Changing a nanobody against a Chlamydiota anti-sigma factor antagonist

The target is an anti-sigma factor antagonist from Chlamydiota, possibly a single domain of it: MALMEGAIEISEEQEHGILIFHIKGRLDAISSPKAEKKIFEKINDGHYKLLMDFSEVSYLSSAGMRMLLSTSKKLKAFSGKLVLCCVTPNVMDVLKMSGFDHVLEITTSKELALSAFH

The starting binder is a nanobody of 121 residues: DVQLVESGGGLVQPGGSLRLSCAASGFTFSIDIMGWFRQAPGKEREFIGSIFSFLGITFYAVSEKGRFTISRDNSKNTLYLQMNSLRPEDTAVYYCAALSFVSGSTYSIYWGQGTLVTVSS

Backbone model:
């Protein structure tokens, strides 16, 4: 079995005007630009309230962090909002080490994340 | 042997300034993020600020904005913390941390042993 970098699954759903991305796998140098393209297409289509479910994100690279920053910045330009939920302990350590928990809104559950858009 | 060594701590009067250094050695791989943390007696470790190697971006905790400046000398793998207008509340052990991404693998996070800063009249 070959381990392939860049493998990621993204599924979408909407709940009361909030677009939810369920991200599964690794946000690395290969997958992060692909994720960014998909997310930016939705923002350009008018989706300004975005929730990223990180419960199945196992790895977040520097490219993944760059994608999070660019998404947050783009949403702010449209008076929108990005919320992350359900971040795994290893990925949370990376976010805290980098200070991203001071820039991004992160909640422990999907329910708390949804209420952050009220 | 991978090592982060903080230096420059000591006793300083309120309103004074201090410059901390963190020398990184023994790394055979890139250091992607370096940051400063502190821990006062009886408190949890607190984030001060960090710098990304690839982006040249520096993040600061909101409470420290304007008093502290982080910089990095990539040629020496040395991180600096310039602290100005020091207050007794800044008394803590100051830690350097480094994070390396390894393509296709897990993260590696490294901590220094700390340098004590005491702000007292």
């Amino acid at each position: 079995m070959a381990l392939m970098e860049g493998a990621i699954e993204i599924s979408e759903e909407q709940e009361h005007g909030i677009l939810i991305f369920h991200i599964k796998g690794r946000l690395d140098a290969i997958s992060s630009p692909k994720a960014e393209k998909k997310i930016f297409e939705k923002i350009n289509d008018g989706h300004y309230k975005l929730l990223m479910d990180f419960s199945e994100v196992s790895y977040l690279s520097s490219a993944g962090m760059r994608m999070l920053l660019s998404t947050s910045k783009k949403l702010k330009a449209f008076s929108g909002k990005l919320v992350l939920c359900c971040v795994t302990p290893n990925v949370m350590d990376v976010l805290k080490m980098s200070g991203f928990d001071h820039v991004l809104e992160i909640t422990t559950s999907k329910e708390l994340a949804l209420s952050a858009f009220h | 042997d991978v090592q982060l060594v903080e230096s420059g701590g000591g006793l300083v009067q309120p309103g004074g300034s201090l410059r901390l250094s963190c020398a990184a050695s023994g790394f055979t791989f890139s250091i992607d993020i370096m940051g400063w943390f502190r821990q006062a007696p009886g408190k949890e470790r607190e984030f001060i600020g960090s710098i990304f190697s690839f982006l040249g971006i520096t993040f600061y905790a909101v409470s420290e904005k304007g008093r502290f400046t982080i910089s990095r000398d990539n040629s020496k793998n040395t991180l600096y913390l310039q602290m100005n207008s020091l207050r007794p509340e800044d008394t803590a052990v100051y830690y350097c941390a480094a994070l390396s991404f390894v393509s296709g693998s897990t993260y590696s996070i490294y901590w220094g042993q700390g340098t004590l800063v005491t702000v007292s009249s």

Residues are numbered sequentially along each chain, without an antibody scheme. All structures and effects on binding here are computed, and none has been measured.

The site is largely helical. One stretch of the target presents Val94, Met97, Ser98 and Phe100, another supplies Ser62, Met65 and Arg66, and a neighbouring loop carries Tyr59, Leu60 and Ser61. The nanobody lays CDR3 across that loop and Val94, with CDR1 and CDR2 around Met65 and Ser98. Its framework joins in too, bringing Phe37 and Trp111 against the target's Met97. Each step makes one change to the baseline, meaning the best design so far.

The first step puts methionine in place of Leu99 in CDR3, and predicted binding suffers. Either side chain rests against the target's Val94 and Met97, although the binder's Ser50 loses its packing against target Ser98. Branched leucine may fill this greasy spot better than a more flexible chain does. Leu99 stays.

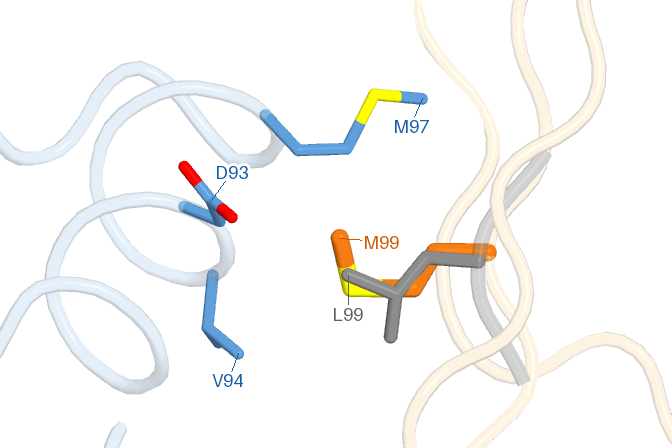
Methionine (orange) in place of binder Leu99 (gray), with the target's Asp93, Val94 and Met97 in blue. Throughout, dashed lines are the polar contacts of just the one model drawn; some don't hold up in repeat predictions, and the text doesn't count them.

Threonine in place of Phe101, also in CDR3, sends predicted affinity sharply down. The phenyl ring lies against the target's Ser61, Ser62 and Val94, bridging the two sides of the site. With threonine, the nanobody cannot be placed reliably, so there are no new contacts to read. A small polar side chain presumably cannot span that gap, and the change is dropped.

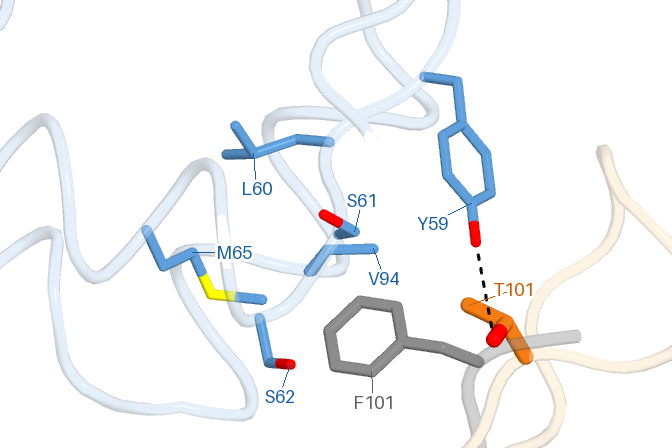
Threonine in place of binder Phe101, shown with the target's Ser61, Ser62, Met65 and Val94.

For the variant with proline in place of Tyr107 in CDR3, modelled affinity holds steady. Tyrosine touches the target's Tyr59, Asn90 and Val94 and hydrogen bonds to the backbone of Leu60. Proline keeps only Tyr59 and Val94, while the binder's Ile109 picks up target Asp93. The hydrogen bond therefore looks dispensable, but with nothing gained overall, Tyr107 remains.

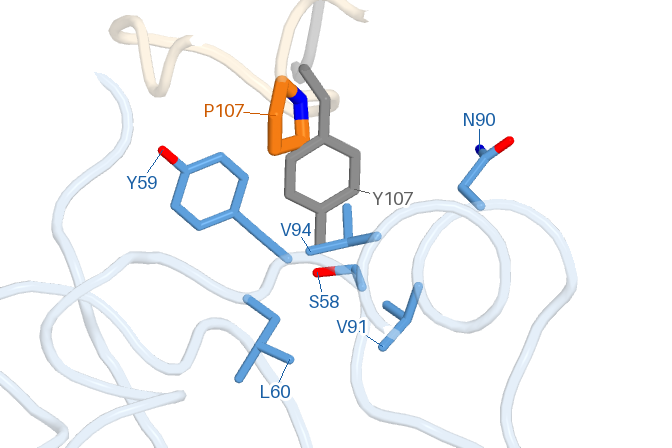
Proline in place of binder Tyr107, near the target's Tyr59, Leu60, Asn90 and Val94.

With tyrosine in place of Ile109, further along CDR3, computed binding is about the same. Both residues lean on the target's Met97, and the larger ring finds no additional partner. The starting design is still the baseline.

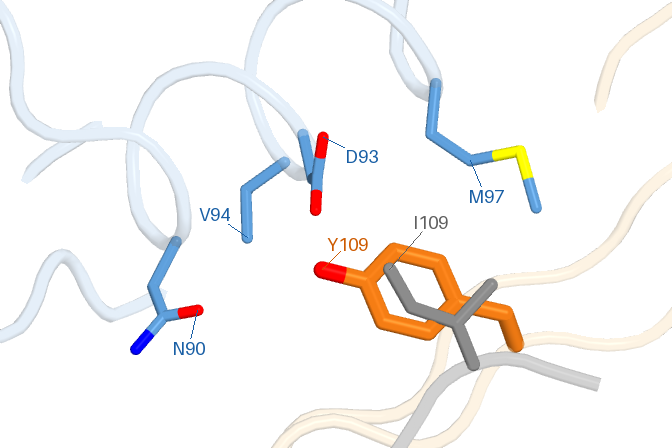
Tyrosine in place of binder Ile109, with the target's Asn90, Asp93, Val94 and Met97.

Methionine in place of Phe59 in CDR2 has a beneficial effect on predicted affinity. Phenylalanine meets a hydrophobic patch formed by the target's Leu69, Phe100 and Val103, and methionine keeps Phe100 and Val103 while giving up Leu69. The contacts alone do not explain the gain, though a flexible nonpolar chain may settle there more easily than a rigid ring. Met59 joins the baseline.

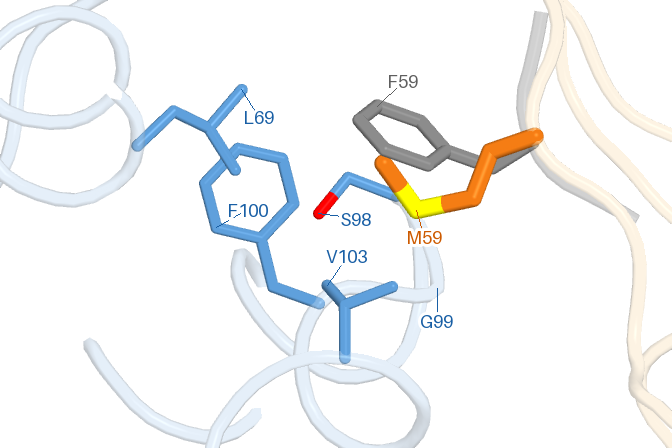
Methionine in place of binder Phe59, beside the target's Leu69, Phe100 and Val103.

As for phenylalanine in place of Ile109, predicted binding is essentially unaffected. Where isoleucine touches the target's Met97, the ring also reaches Asp93 and Val94. A wider footprint evidently need not make a better design, and the baseline keeps isoleucine.

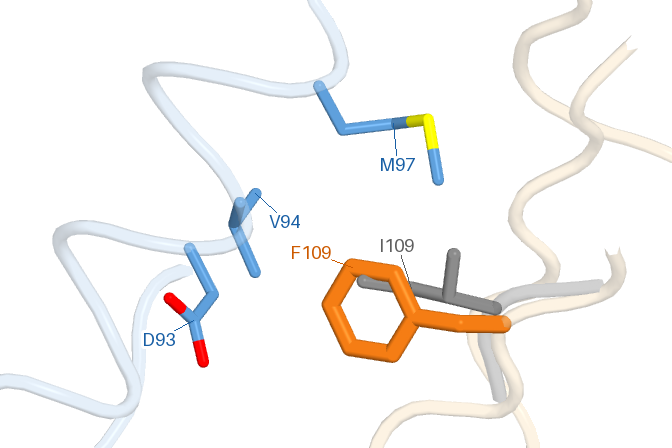
Phenylalanine in place of binder Ile109, with the target's Asp93, Val94 and Met97.

Threonine in place of Phe54 in CDR2 leaves computed affinity flat. Phenylalanine covers the target's Ser62 and Met65, and its backbone hydrogen bonds to Arg66. Threonine only grazes Ser62, but the binder's Phe52 now contacts that serine, which may offset some of the loss. The change is not carried forward.

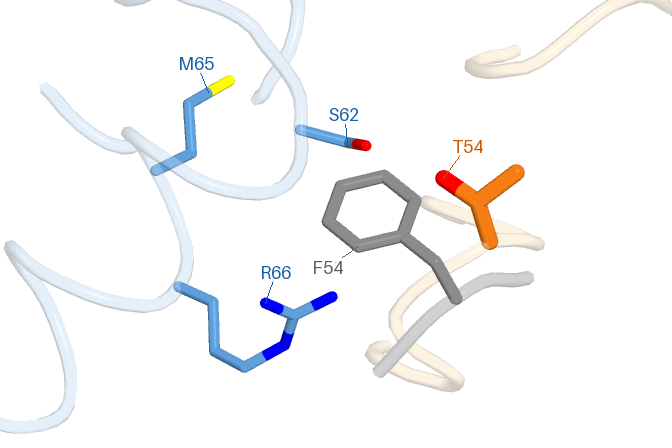
Threonine in place of binder Phe54, next to the target's Ser62, Met65 and Arg66.

For the variant with threonine in place of Ile109, predicted affinity declines. The contact with the target's Met97 survives, so the difference probably lies in its quality. Threonine is shorter and brings a hydroxyl where isoleucine offers only hydrocarbon, a poorer match for methionine. Ile109 is retained.

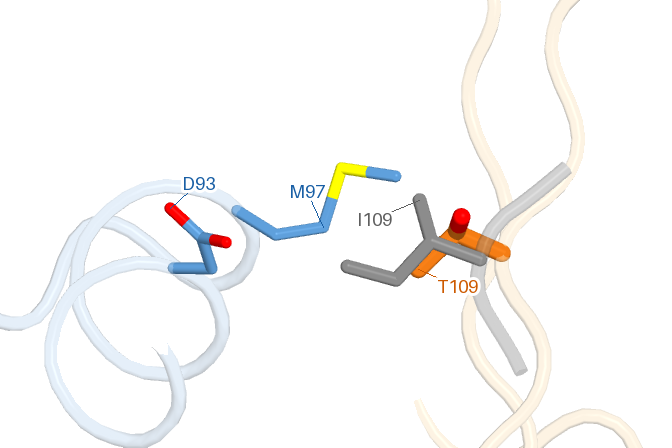
Threonine in place of binder Ile109, with the target's Asp93 and Met97.

With tyrosine in place of Ser50 in CDR2, expected binding is far lower. Serine hydrogen bonds to the backbone of the target's Ser98, whereas the tyrosine variant yields no trustworthy arrangement of the complex. For so short a side chain to reach the target's main chain, the two surfaces must be close, and there is probably no room for a ring. Ser50 stays.

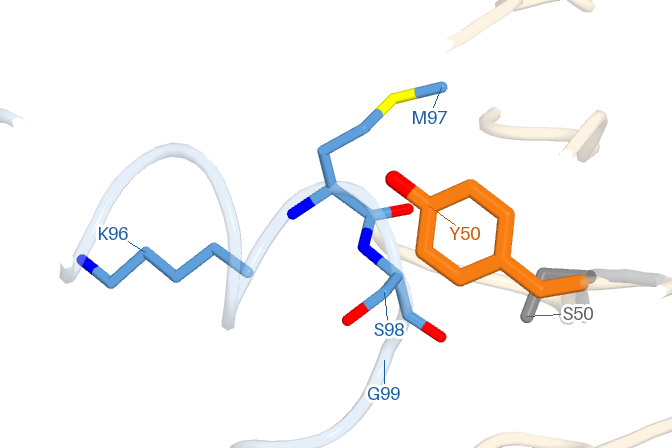
Tyrosine in place of binder Ser50, laid onto the earlier design's pose, with the target's Lys96, Met97, Ser98 and Gly99.

Proline in place of Tyr107 returns, now on the Met59 baseline, and no real effect on affinity is expected. In this model tyrosine sits against the target's Asn90 and Val94 and hydrogen bonds to the Asn90 backbone, while proline touches Tyr59 and Val94. The tyrosine's hydrogen bond switches partners between models, which fits the idea that it contributes little. The baseline is unchanged.

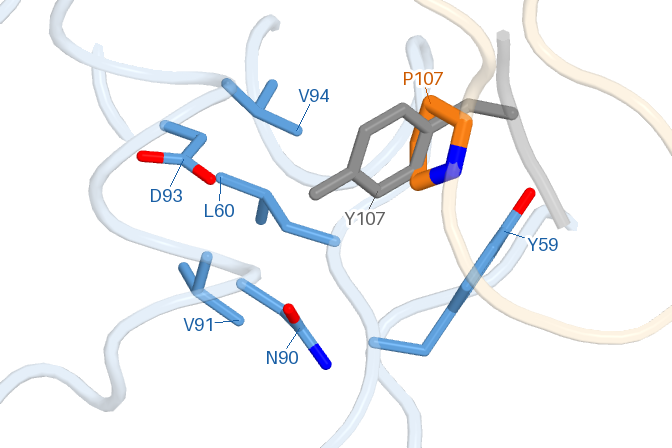
Proline in place of binder Tyr107, with the target's Tyr59, Asn90, Asp93 and Val94.

The next step puts tyrosine in place of Ser105 in CDR3, and predicted binding improves. Serine hardly reaches the target's Arg26 and Tyr59, while tyrosine lies against both. An aromatic ring suits the flat guanidinium group and the phenol ring on offer, and that packing apparently outweighs the loss of a backbone hydrogen bond from the binder's Gly104 to Arg26. Tyr105 is carried forward with Met59.

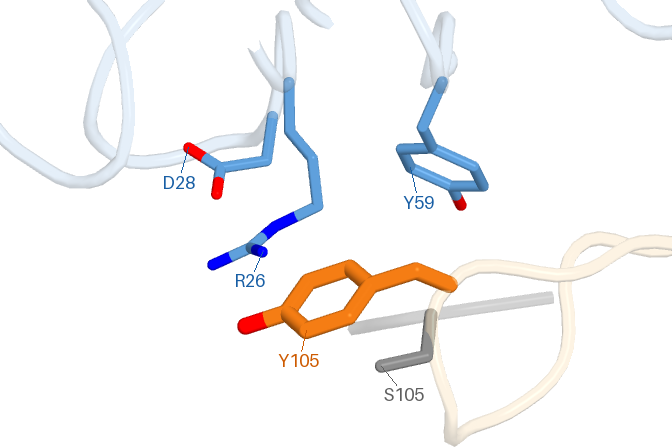
Tyrosine in place of binder Ser105, beside the target's Arg26, Asp28 and Tyr59.

Phenylalanine in place of the adjacent Thr106 brings modelled affinity down. Neither residue does more than brush the target's Tyr59, so the cost seems indirect. The binder's Tyr105 comes away from target Tyr59, and its Met59 from target Gly99. Binder Phe52 gains target Met65 and the Gly104 hydrogen bond returns, but apparently these do not compensate. Thr106 is kept.

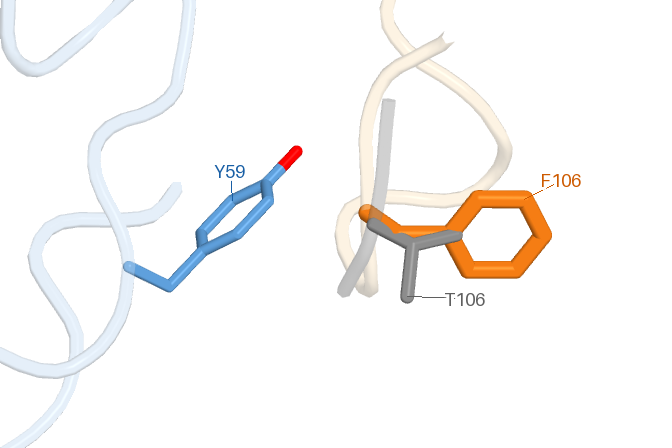
Phenylalanine in place of binder Thr106, with the target's Tyr59.

For the variant with valine in place of Ile109, computed affinity declines. Valine still meets the target's Met97, which the binder's Trp111 now touches as well, while binder Met59 loses target Gly99. Since valine is nonpolar, the hydroxyl is unlikely to be the whole story behind the threonine result. Both smaller residues fare worse and both aromatics are tolerated, suggesting a minimum size. Isoleucine stays.

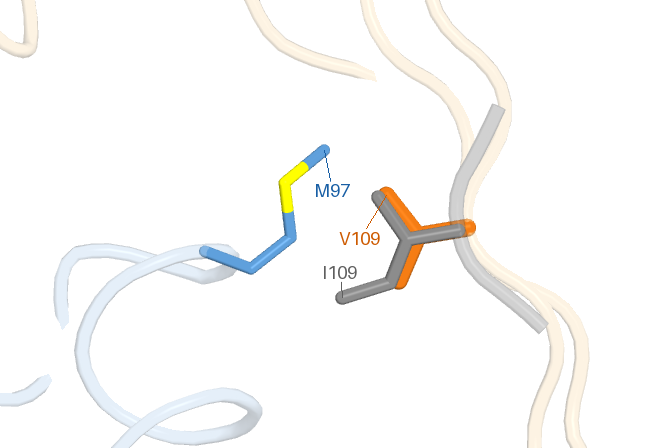
Valine in place of binder Ile109, with the target's Met97.

With valine in place of Phe101, predicted binding is much lower. In this baseline the ring contacts the target's Ser61, Ser62, Met65 and Val94, whereas valine merely skims Tyr59. The disturbance extends to CDR2, where Phe54 loses its packing against target Ser62 and Met65 and its hydrogen bond to Arg66, although binder Phe52 gains Met65. Being hydrophobic seems insufficient here, and Phe101 is retained.

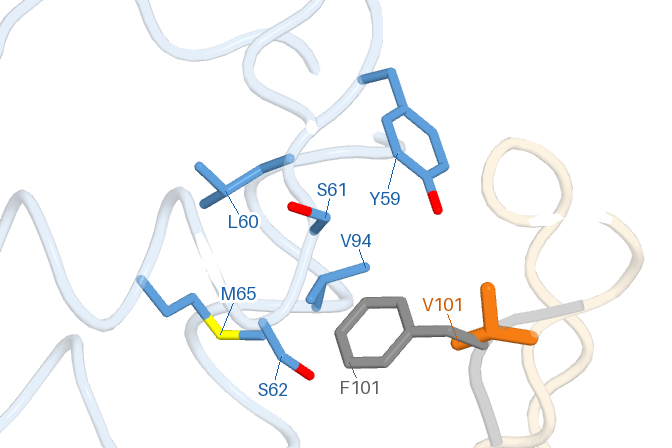
Valine in place of binder Phe101, shown with the target's Tyr59, Ser61, Ser62, Met65 and Val94.

Isoleucine in place of Phe52 in CDR2 benefits predicted affinity. Both side chains contact the target's Ser98 and Phe100, and the visible differences lie elsewhere. The binder's Leu55 gains target Phe100 and its Trp111 gains target Met97, while its Met59 lets go of Gly99 and Phe100. The smaller residue may let its neighbours settle more comfortably, though these mixed shifts do not establish a cause. Ile52 enters the baseline alongside Met59 and Tyr105.

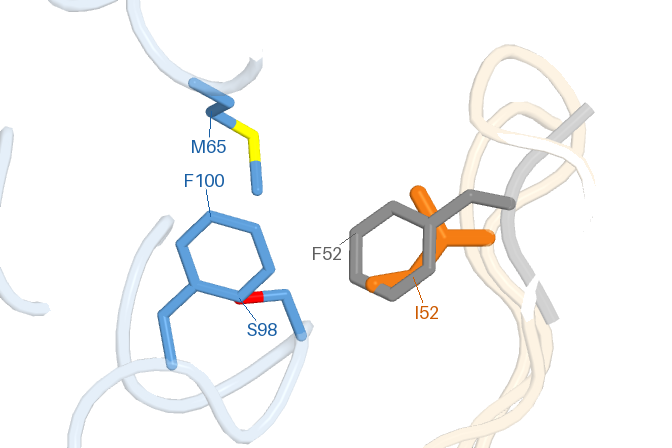
Isoleucine in place of binder Phe52, near the target's Met65, Ser98 and Phe100.

When phenylalanine in place of Thr106 is tried on this new baseline, modelled binding is largely unaffected. Old and new residues again make only glancing contact with the target's Tyr59. This time the binder's Tyr105 loses target Arg26 but keeps Tyr59, which may be the cheaper loss. The same change can thus read differently in different backgrounds. It is not adopted.

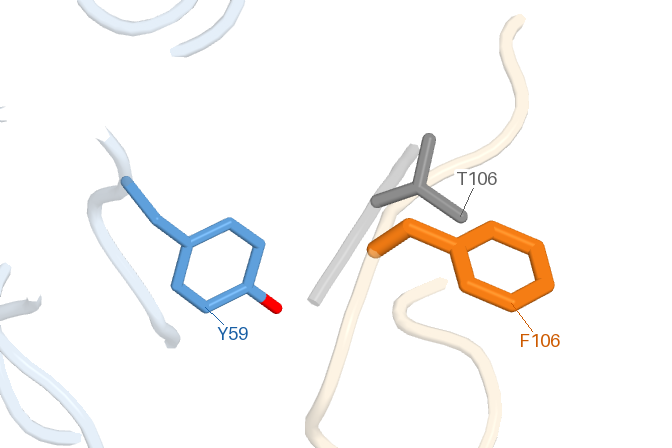
Phenylalanine in place of binder Thr106, beside the target's Tyr59.

Isoleucine in place of Phe101 drives computed affinity steeply down. The ring's contacts with the target's Ser61, Ser62 and Val94 give way to a faint touch on Tyr59, and Ile33 in CDR1 loses target Met65. Threonine, valine and isoleucine are all smaller than phenylalanine and all branch next to the backbone, so lost reach, lost flatness or awkward branching could each be responsible. Phe101 stays.

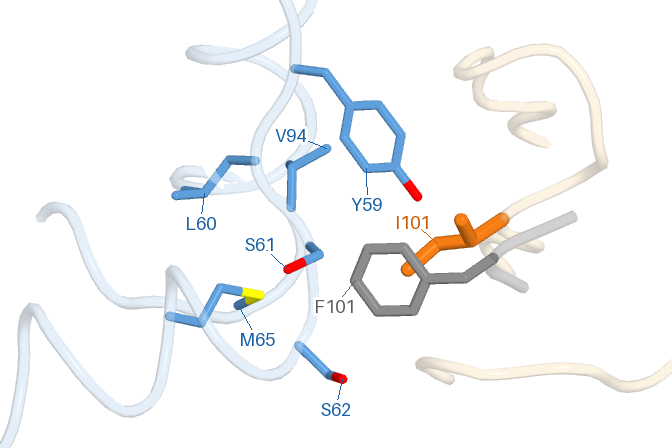
Isoleucine in place of binder Phe101, shown with the target's Tyr59, Ser61, Ser62, Met65 and Val94.

For the variant with serine in place of Thr106, predicted affinity holds steady. Threonine scarcely meets the target's Tyr59, whereas serine makes a backbone hydrogen bond to it. Such a bond may only replace one to water, which would explain the lack of gain. The baseline keeps threonine.

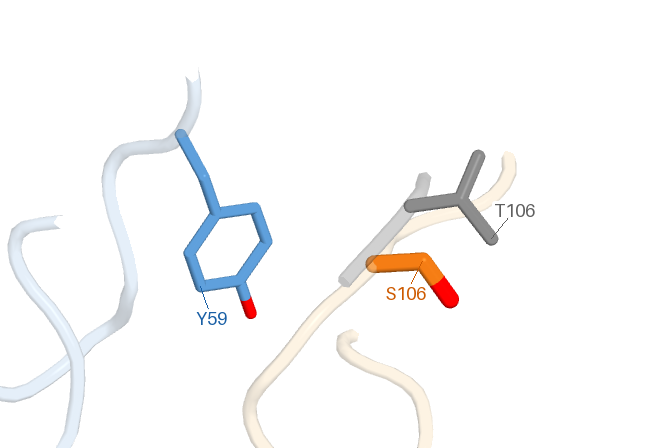
Serine in place of binder Thr106, with the target's Tyr59.

The best design overall carries isoleucine in place of Phe52, methionine in place of Phe59 and tyrosine in place of Ser105. It is predicted to bind far better than the starting nanobody, and its interface is modelled with confidence.

Its sequence is: DVQLVESGGGLVQPGGSLRLSCAASGFTFSIDIMGWFRQAPGKEREFIGSIISFLGITMYAVSEKGRFTISRDNSKNTLYLQMNSLRPEDTAVYYCAALSFVSGYTYSIYWGQGTLVTVSS

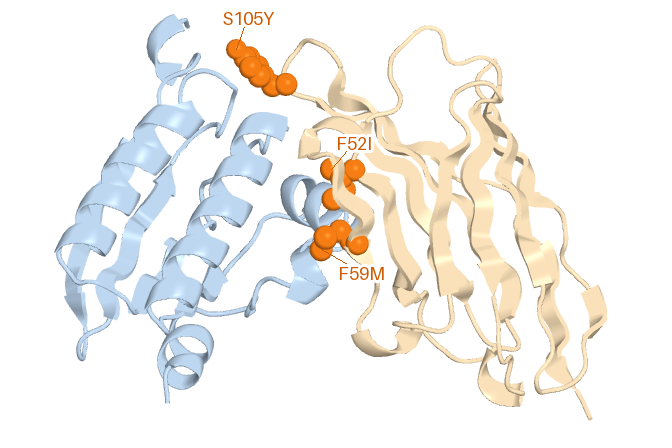
The whole final complex, with the target pale blue, the binder pale orange and the side chains that differ from the start as orange spheres.

The predictions favor a binder that surrounds the target's Val94 and Met97 with nonpolar side chains. Here the binder's Phe37, Ala97, Leu99, Ile109 and Trp111 all gather on Met97. Of those tested, position 99 prefers leucine to methionine, and position 109 wants at least the bulk of isoleucine, with no reward for an aromatic ring. The binder's most sensitive positions are Phe101, whose ring spans from target Ser61 and Ser62 to Val94, and Ser50, small enough to sit close and hydrogen bond to the target's Ser98 backbone.

Around that core, the models prefer isoleucine at binder position 52 and methionine at 59 over phenylalanines, near the target's Phe100 and Val103, and a tyrosine at 105 to reach the target's Arg26 and Tyr59. Binder positions 54 and 107 tolerate the replacements tried, while 106 offers no gain and can be costly with a bulky ring. Above all, the predictions argue against a smaller, branched residue at 101, a large one at 50 and, less severely, a shorter one at 109.